# Editing a minibinder against a TetR family regulator

The target, a TetR family transcriptional regulator from Alphaproteobacteria: MSTDTTRTAILRAAERLYAERGFGDVTLRDIVAAAEVNLAAVNYHFGSKDELITELFVTRSIATNRERLNELKAVEAAGGGRAPVDDVLRALVGPTMRGCLGPDSQRSDAARFMIRASIEAIPAIRKIKTREIDHLRKFAAALRRSLPGTADVEIYWGLHFALAMAHQTVRDSERLLRLSDGACDLNDVDGAIARVVNVAALALTAPKPSAAAKAPARRER

The starting minibinder, 86 residues long: KKKKKKRDEDVEELAELIEQFIEKAGHDEELAEELRELTREIMSKPGFTDEDLEIFIDLLKFFKDVIENDEEYRQLRRILRRIFLD

Predicted starting complex, target first:
Amino acid sequence: MSTDTTRTAILRAAERLYAERGFGDVTLRDIVAAAEVNLAAVNYHFGSKDELITELFVTRSIATNRERLNELKAVEAAGGGRAPVDDVLRALVGPTMRGCLGPDSQRSDAARFMIRASIEAIPAIRKIKTREIDHLRKFAAALRRSLPGTADVEIYWGLHFALAMAHQTVRDSERLLRLSDGACDLNDVDGAIARVVNVAALALTAPKPSAAAKAPARRER
Amino acid sequence: KKKKKKRDEDVEELAELIEQFIEKAGHDEELAEELRELTREIMSKPGFTDEDLEIFIDLLKFFKDVIENDEEYRQLRRILRRIFLD
């Protein structure tokens, strides 16, 4: 794309303000002032605050998904078409955790925006968040290649847990730091990622006594 | 040569994705033609790059499972226009 445009200036200003204040405390008026544009420019380019939020969420989600998929491709290529479970899980959770953890000078407005989007109930993006799963299908397939003896249902639960652990770690990192009196060093980003990956890998490979004890449920189609 | 092969694969992938969206629209010929016309407009814009093609594909993949009605189609169209044509 070309250099900075009015659209880009509006998006950058909105992202910064949402990252700093959350969605409820930012008005279109705040955004136009910060971007040094007028309301007509925001209305021309986006139409509404909800459309602006949606485009920010979509573009940042795509960037994260691309980074995840690129890392997945790299580890599978290195392994001749499949990768160790840990490497697949690291490709899944690493991009988000690297973008959100570490010293403040390493964090970005984009990463902080996505934390806010994961926490706050925002109707404009709710259905998108629920329905956008294409990249997760690719990660499920990669885990099936890495764990050929594992039932599909356990692959999907494992993915769910890995994402939940990564998201909780980044969403609530300040509480963890306060709880541990600094012992949980979130500036050690690689260590935090390794902890999530280790637990998720164990969850994928551990026996499932409650699932093993149940009679098979009838399939629904 | 390798770069050209990648672009050809991306063009083929884009075409397949567009046809999937048209198929999901069922027999709504207006939506189908609007999507075809928007695709031509984006692909023909001055300065359209291989990176733009990758972004276009990524947006379609992102919305493939998201769209369930006409309003969500219009949302995708507005986003595509803002990113590529505005």

The site is mostly helical. The target's Val58, Ile62 and Ile128 offer a nonpolar patch to the binder's helix 3 and the loop after it. Charges surround the patch: the target's Glu51 and Glu55 face helix 4, while its Arg66, Arg131, Asp134 and Arg137 pair with other binder side chains. All structures and changes in binding described here are computed, not measured.

## L59M/E72K/I79V

What do a methionine in helix 3 and a lysine and valine in helix 4 do? The variant ranks far lower than the start, and its placement is too uncertain to read contacts from. The binder's Leu59 originally rests on the target's Ile62, Glu72 pairs with the target's Arg131, and Ile79 only grazes the surface. Lysine may repel Arg131, but no edit is isolated.

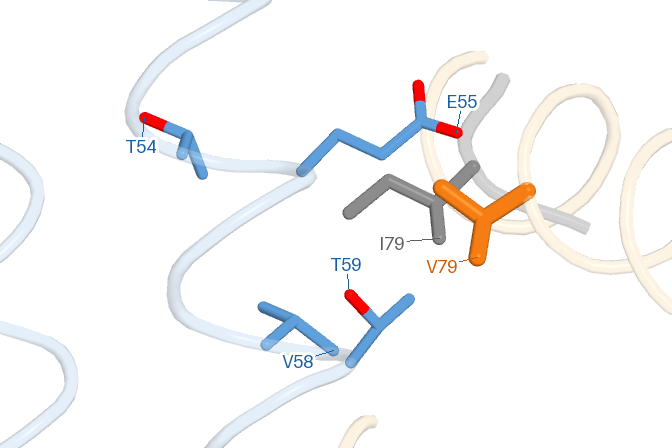
The I79V edit near the target's Thr54, Glu55, Val58 and Thr59, with the old side chain gray, the new one orange and target residues blue. These views use one predicted model apiece and draw its polar contacts as dashes; the text goes by what most predictions agree on, which may be fewer bonds.

## I18L/D65N/E71Q

How does the start respond to these conservative swaps? Predicted binding is weaker. Binder positions 18 and 71 make no lasting contact before or after. In the loop, Asp65's salt bridge to the target's Arg137 gives way to an asparagine that merely brushes Arg131 and Asp134, and the binder's Val66 stops leaning on Arg131. Contacts lost without replacement may explain the decline.

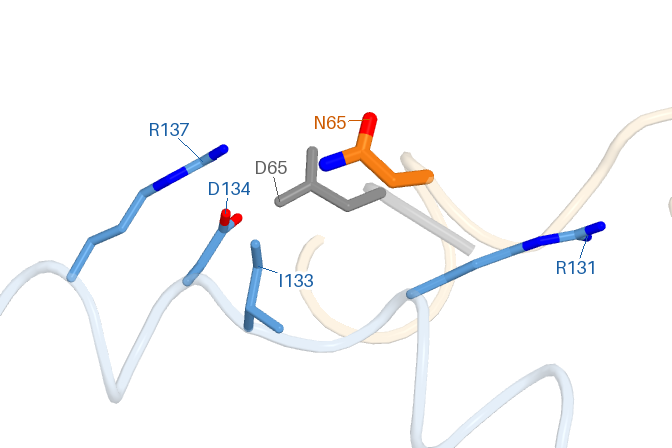
D65N beside the target's Arg131, Asp134 and Arg137.

## F62L/E68D/R78E

What follows from two smaller side chains and a charge reversal? The predicted effect is strongly negative, and no reliable bound arrangement emerges. In the start, the binder's Phe62 spans the nonpolar patch, Glu68 pairs with the target's Arg131, and Arg78 with the target's Glu51. Leucine may underfill the patch and Glu78 may repel Glu51.

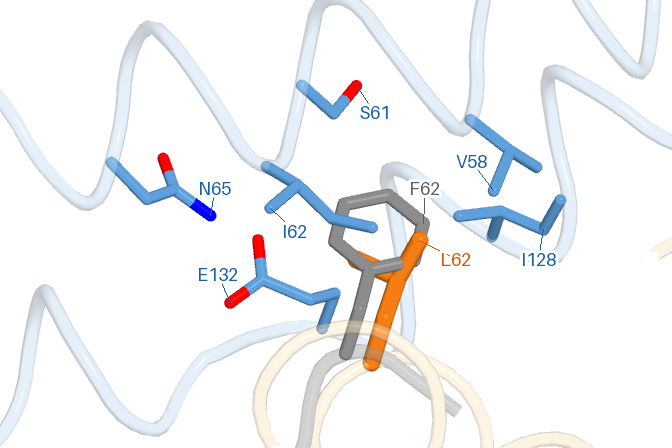
F62L among the target's Val58, Ser61, Ile62, Ile128 and Glu132.

## I55F/D65N/Q75M

How does Asn65 fare alongside new nonpolar residues in helices 3 and 4? This variant outperforms the start in silico and becomes the best design so far. The binder's Phe55 reaches the target's Thr59, whereas isoleucine only skimmed Arg66, and Met75 lies against the target's Thr54 as glutamine did. Asn65 trades the Arg137 salt bridge for a hydrogen bond to the target's Asp134, and the binder's Glu72 gains a bridge to Lys127. D65N has now appeared in a loss and a gain, so its partners seem to matter.

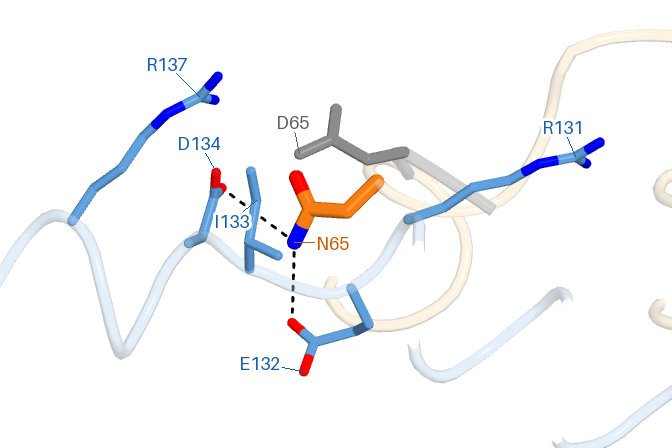
D65N near the target's Arg131, Asp134 and Arg137.

## V66Y/E68H/R82N

Do two rings in the loop and an amide in helix 4 change the ranking? It falls far below the best design so far. The binder's Tyr66 keeps valine's contact with the target's Ile128 but exchanges Glu132 for Lys127. His68 touches the target's Arg131 without a salt bridge, and Asn82 offers hydrogen bonds where arginine bridged to the target's Glu51 and Glu55. These neutral substitutes probably cannot replace the charge pairs.

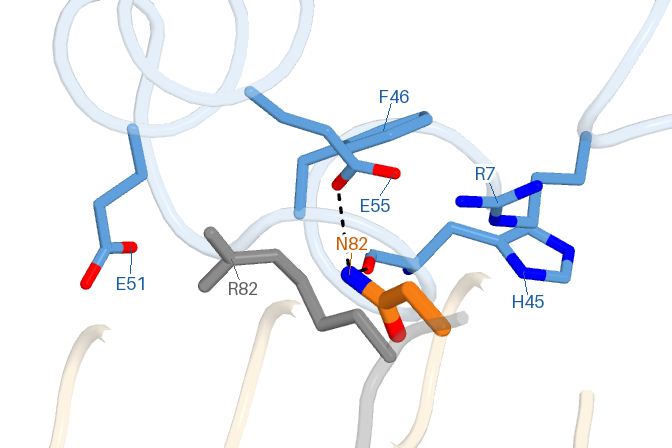
R82N near the target's Arg7, His45, Phe46, Glu51 and Glu55.

## V66K/I83V

What about lysine in the loop and a shorter residue late in helix 4? Predicted binding is much weaker. The binder's Lys66 forms a salt bridge with the target's Asp134 but abandons Ile128, and Asn65 loses its bond to Asp134. Val83, like isoleucine, hardly reaches the target. The new charge pair may be poor compensation for the nonpolar contact.

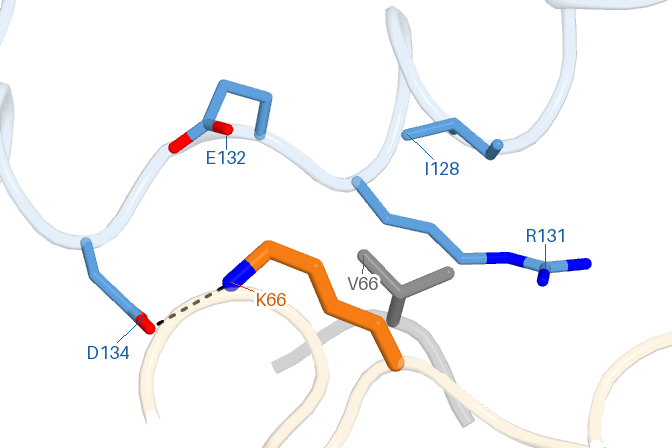
V66K among the target's Ile128, Arg131, Glu132 and Asp134.

## F55Y/E68I

Where do an added hydroxyl in helix 3 and isoleucine in the loop leave the design? It underperforms in silico. The binder's Tyr55 sits on the target's Ile62 instead of Thr59. Ile68 still meets the target's Arg131 but cannot pair with its charge, and the binder's Asn65 lets go of Asp134. The missing polar interactions are a plausible cause.

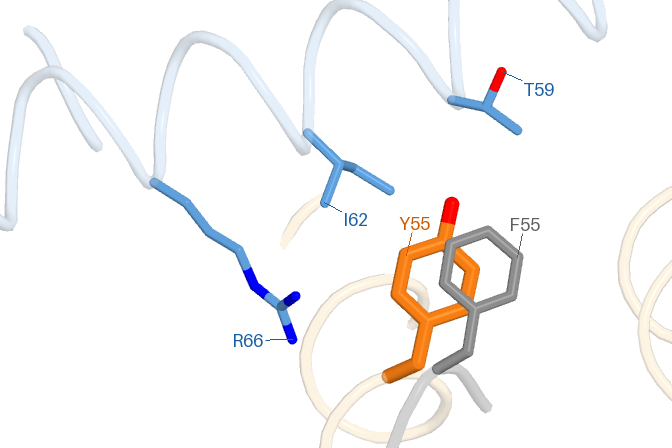
F55Y beside the target's Thr59, Ile62 and Arg66.

## E68D/I83Y

What comes of a shorter acid at 68 and an aromatic ring at 83? The variant ranks far lower. The binder's Asp68 preserves the salt bridge to the target's Arg131, and Tyr83 has only marginal contact, as isoleucine did. The binder's Arg82 loses its bridge to the target's Glu51. Tyrosine may unsettle its neighbour, but the contacts hardly explain so large a drop.

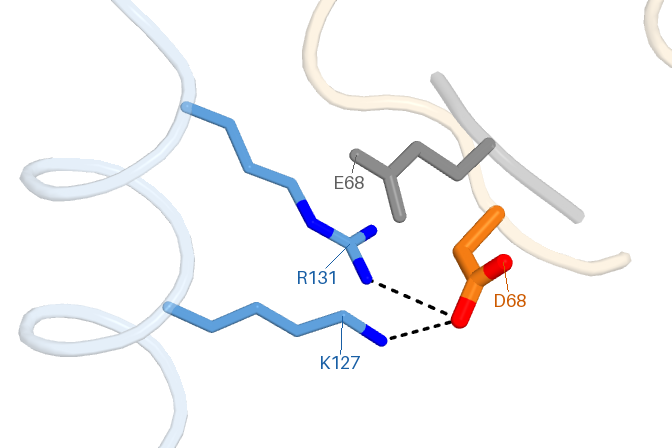
E68D with the target's Lys127 and Arg131.

## I79M/D86Q

How do methionine in helix 4 and glutamine at the C-terminus compare? Predicted binding is stronger, making this the best design so far. The binder's Met79 keeps isoleucine's contact with the target's Val58 and extends to Glu55. Gln86 retains aspartate's hydrogen bond to the target's His45 and also nestles against it. The binder's Val66 regains Arg131. Longer, flexible side chains appear to fit this surface more closely, though neither edit can take sole credit.

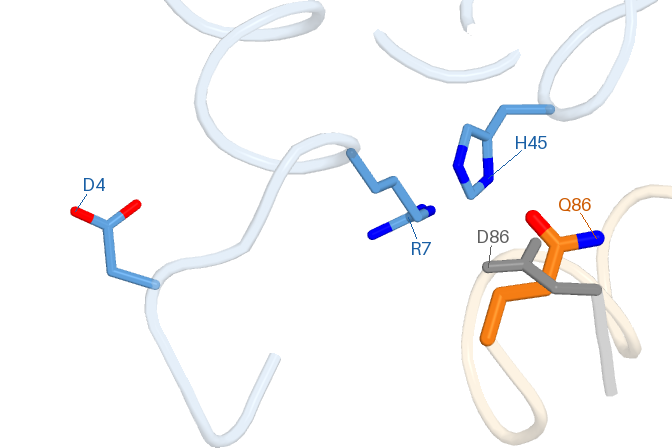
D86Q near the target's Asp4, Arg7 and His45.

## F63V/V66A/E68I

What happens with smaller residues at 63 and 66 and isoleucine at 68? The predicted effect is negative. The binder's Val63 still touches the target's Val58, as phenylalanine did. Ala66 keeps Ile128 but loses Glu132 and Arg131, including the backbone hydrogen bond, while Ile68 moves to the target's Lys127. The binder's Glu72 also releases Arg131, so the loosened hold on that arginine probably outweighs new contacts along helix 3.

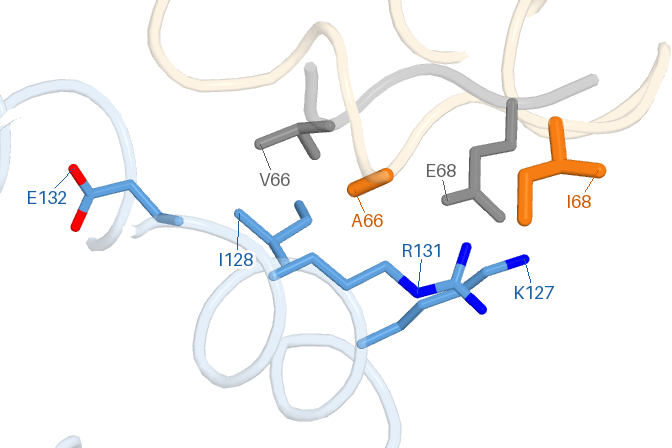
V66A and E68I near the target's Lys127, Ile128, Arg131 and Glu132.

## M79I/R82E

What if position 79 reverts while 82 changes sign? The variant underperforms badly in silico. The binder's Ile79 only grazes the target, and Glu82 loses all of arginine's partners: the target's Arg7, His45, Phe46, Glu51 and Glu55. The whole binder shifts, pulling its Asp58 and Phe62 off the target's Ile62. Repulsion from the glutamates is the likelier cause, since earlier designs accommodate Ile79.

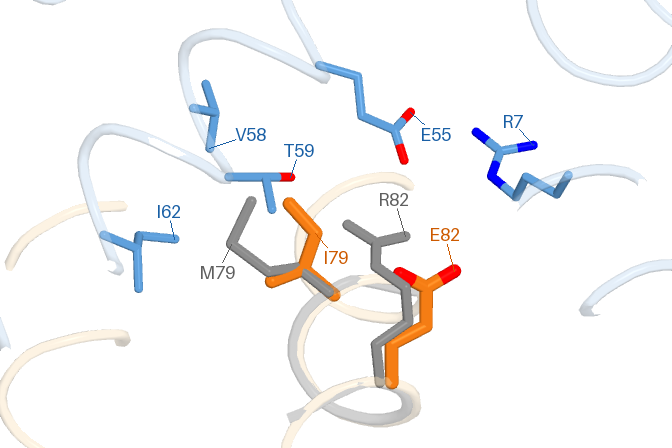
R82E and M79I near the target's Arg7, Glu55, Val58 and Ile62, with the old binder laid onto the new pose.

## E68Y/R78H/M79L

How does the design take two rings and a leucine? Predicted binding weakens sharply. The binder's Leu79 reproduces methionine's contacts, but Tyr68 meets the target's Arg131 without a salt bridge, and His78 fails to engage Glu51. The binder's Arg82 also loses its bridge to the target's Glu55. Lost charge pairing at both ends of helix 4 could account for this.

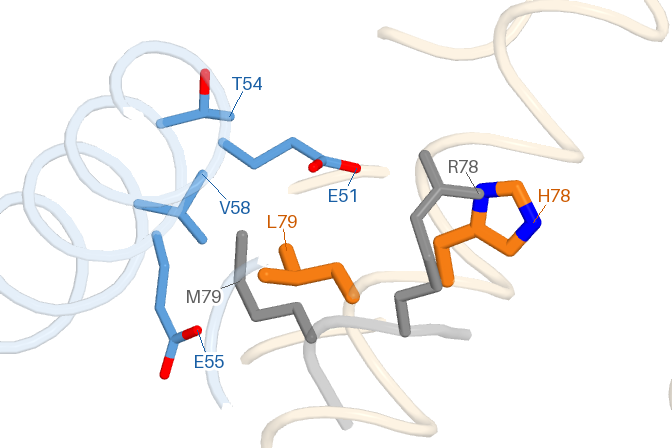
M79L and R78H near the target's Glu51, Thr54, Glu55 and Val58.

## E68K/R78Y/I83L

What is the effect of lysine at 68, with tyrosine and leucine in helix 4? It ranks far below the best design so far. The binder's Lys68 puts a positive side chain against the target's Arg131. Tyr78 makes no lasting contact, and the target's Glu51 loses its bridges to both 78 and 82. Leu83 keeps the target's Glu55 but drops Met1. Poorer charge matching is again the likely explanation.

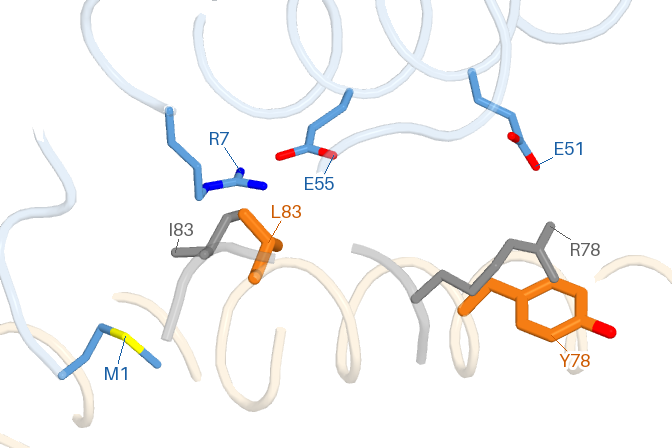
I83L and R78Y near the target's Met1, Arg7, Glu51 and Glu55.

## F62D/F63M/E68Q

What results from replacing both adjacent phenylalanines and making 68 an amide? The predicted effect is large and negative. The binder's Asp62 retains only the target's Ile62 from the ring's broad footprint, and sits near the like-charged Glu132. Met63 maintains contact with the target's Val58, and Gln68 swaps the Arg131 salt bridge for a hydrogen bond. An acid in the nonpolar patch is the leading suspect.

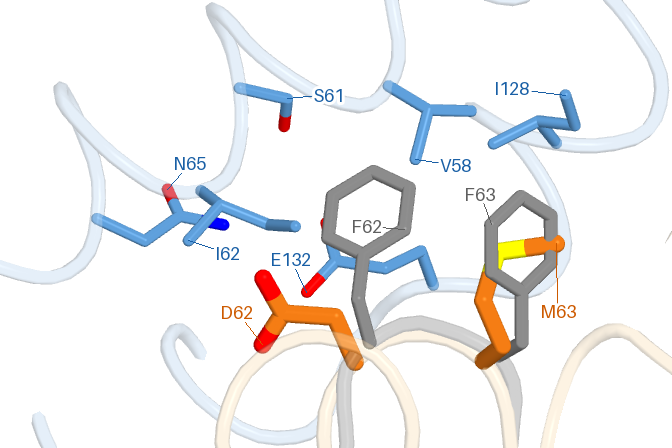
F62D and F63M near the target's Val58, Ile62, Ile128 and Glu132.

## E54Q/K64Q

How do two glutamines in helix 3 affect the design? Predicted binding is essentially unchanged, and the edits are not kept. The binder's Glu54 only skimmed the target's Arg66, while Lys64 bridged to Asp134, and neither glutamine holds a contact. That peripheral bridge seems dispensable, perhaps because water competes well for exposed charges.

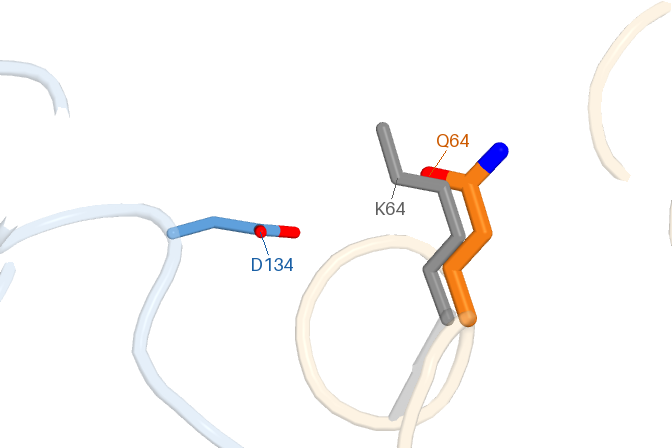
K64Q beside the target's Asp134.

## F48L/D58E/E68D

What happens when two acids change length and a loop phenylalanine becomes leucine? The variant ranks about level, so the best design so far stays. Binder position 48 has no lasting target contact either way. Glu58 keeps the target's Ile62 and Arg66, and Asp68 bridges to both Lys127 and Arg131, although the binder's Glu72 loses Arg131. Charge appears to matter more than length here, which points to I83Y in the earlier E68D/I83Y loss.

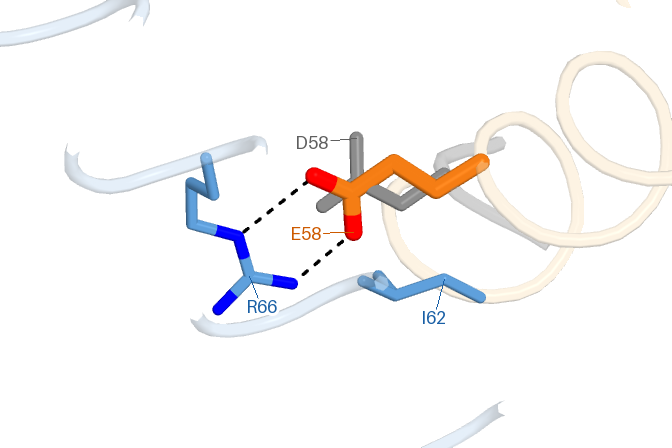
D58E with the target's Ile62 and Arg66.

## V66Q/R82H

How do glutamine in the loop and histidine in helix 4 perform? They underperform by a wide margin in silico. The binder's Gln66 preserves valine's contacts, albeit with a more polar side chain. His82 still lies against the target's His45 and Phe46 but loses the Arg7 hydrogen bond and the bridges to Glu51 and Glu55. Short and mostly uncharged, histidine probably cannot do arginine's job.

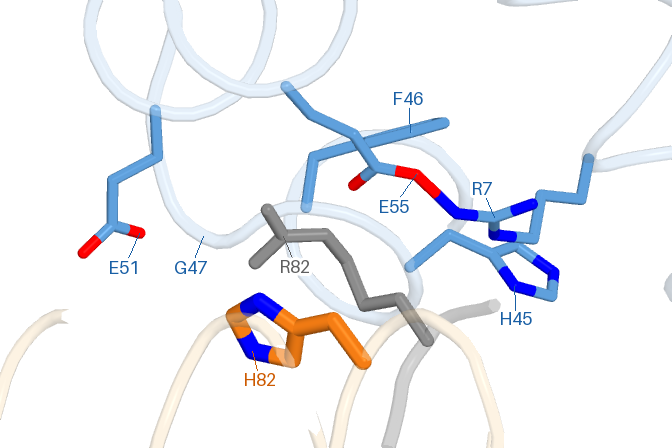
R82H near the target's Arg7, His45, Phe46, Glu51 and Glu55.

## D58P/R78M/M79H

What does proline in helix 3 do together with two edits in helix 4? The variant ranks far lower, with no trustworthy model of the complex. The edits remove the binder's Asp58 and Arg78, partners of the target's Arg66 and Glu51, and put a polar ring where Met79 met the target's Val58. Proline may also distort the helix, but these causes cannot be separated.

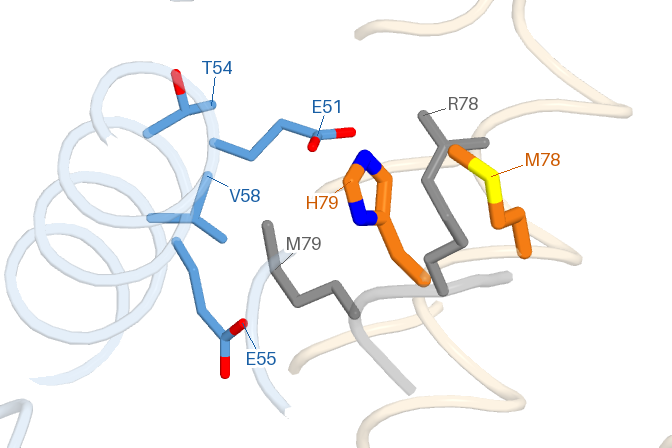
M79H and R78M near the target's Glu51, Thr54, Glu55 and Val58.

## What this target wants from a binder

The overall best design carries I55F/D65N/Q75M/I79M/D86Q. It ranks higher than the start, and its interface is modelled with confidence.

Its sequence: KKKKKKRDEDVEELAELIEQFIEKAGHDEELAEELRELTREIMSKPGFTDEDLEFFIDLLKFFKNVIENDEEYRMLRRMLRRIFLQ

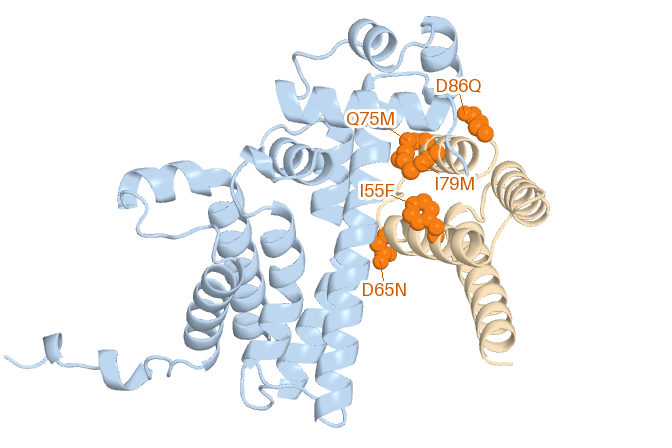
The final complex, with the target pale blue, the binder pale orange and side chains that differ from the start as orange spheres.

The predictions favor a nonpolar centre flanked by matched charges, though every variant combines edits, so each preference is an inference. The binder's Phe62 covers the target's Val58, Ile62 and Ile128, supported by Phe55, Leu59, Phe63 and a compact Val66. The binder's Met79 and Ile83 continue the packing along helix 4, while the amides Asn65 and Gln86 hydrogen-bond to the target's Asp134 and His45.

Acids suit binder position 58, facing the target's Arg66, and positions 68 and 72, facing Arg131 and Lys127. Either length seems acceptable at 58 and 68. Arginines suit binder positions 78 and 82, opposite the target's Glu51 and Glu55, whereas Glu54 and Lys64 appear expendable.

The predictions argue against shrinking or charging the binder's Phe62, replacing Val66 or Ile83 with the residues tried, putting proline in helix 3, and neutralizing or reversing the charges at 68, 72, 78 and 82.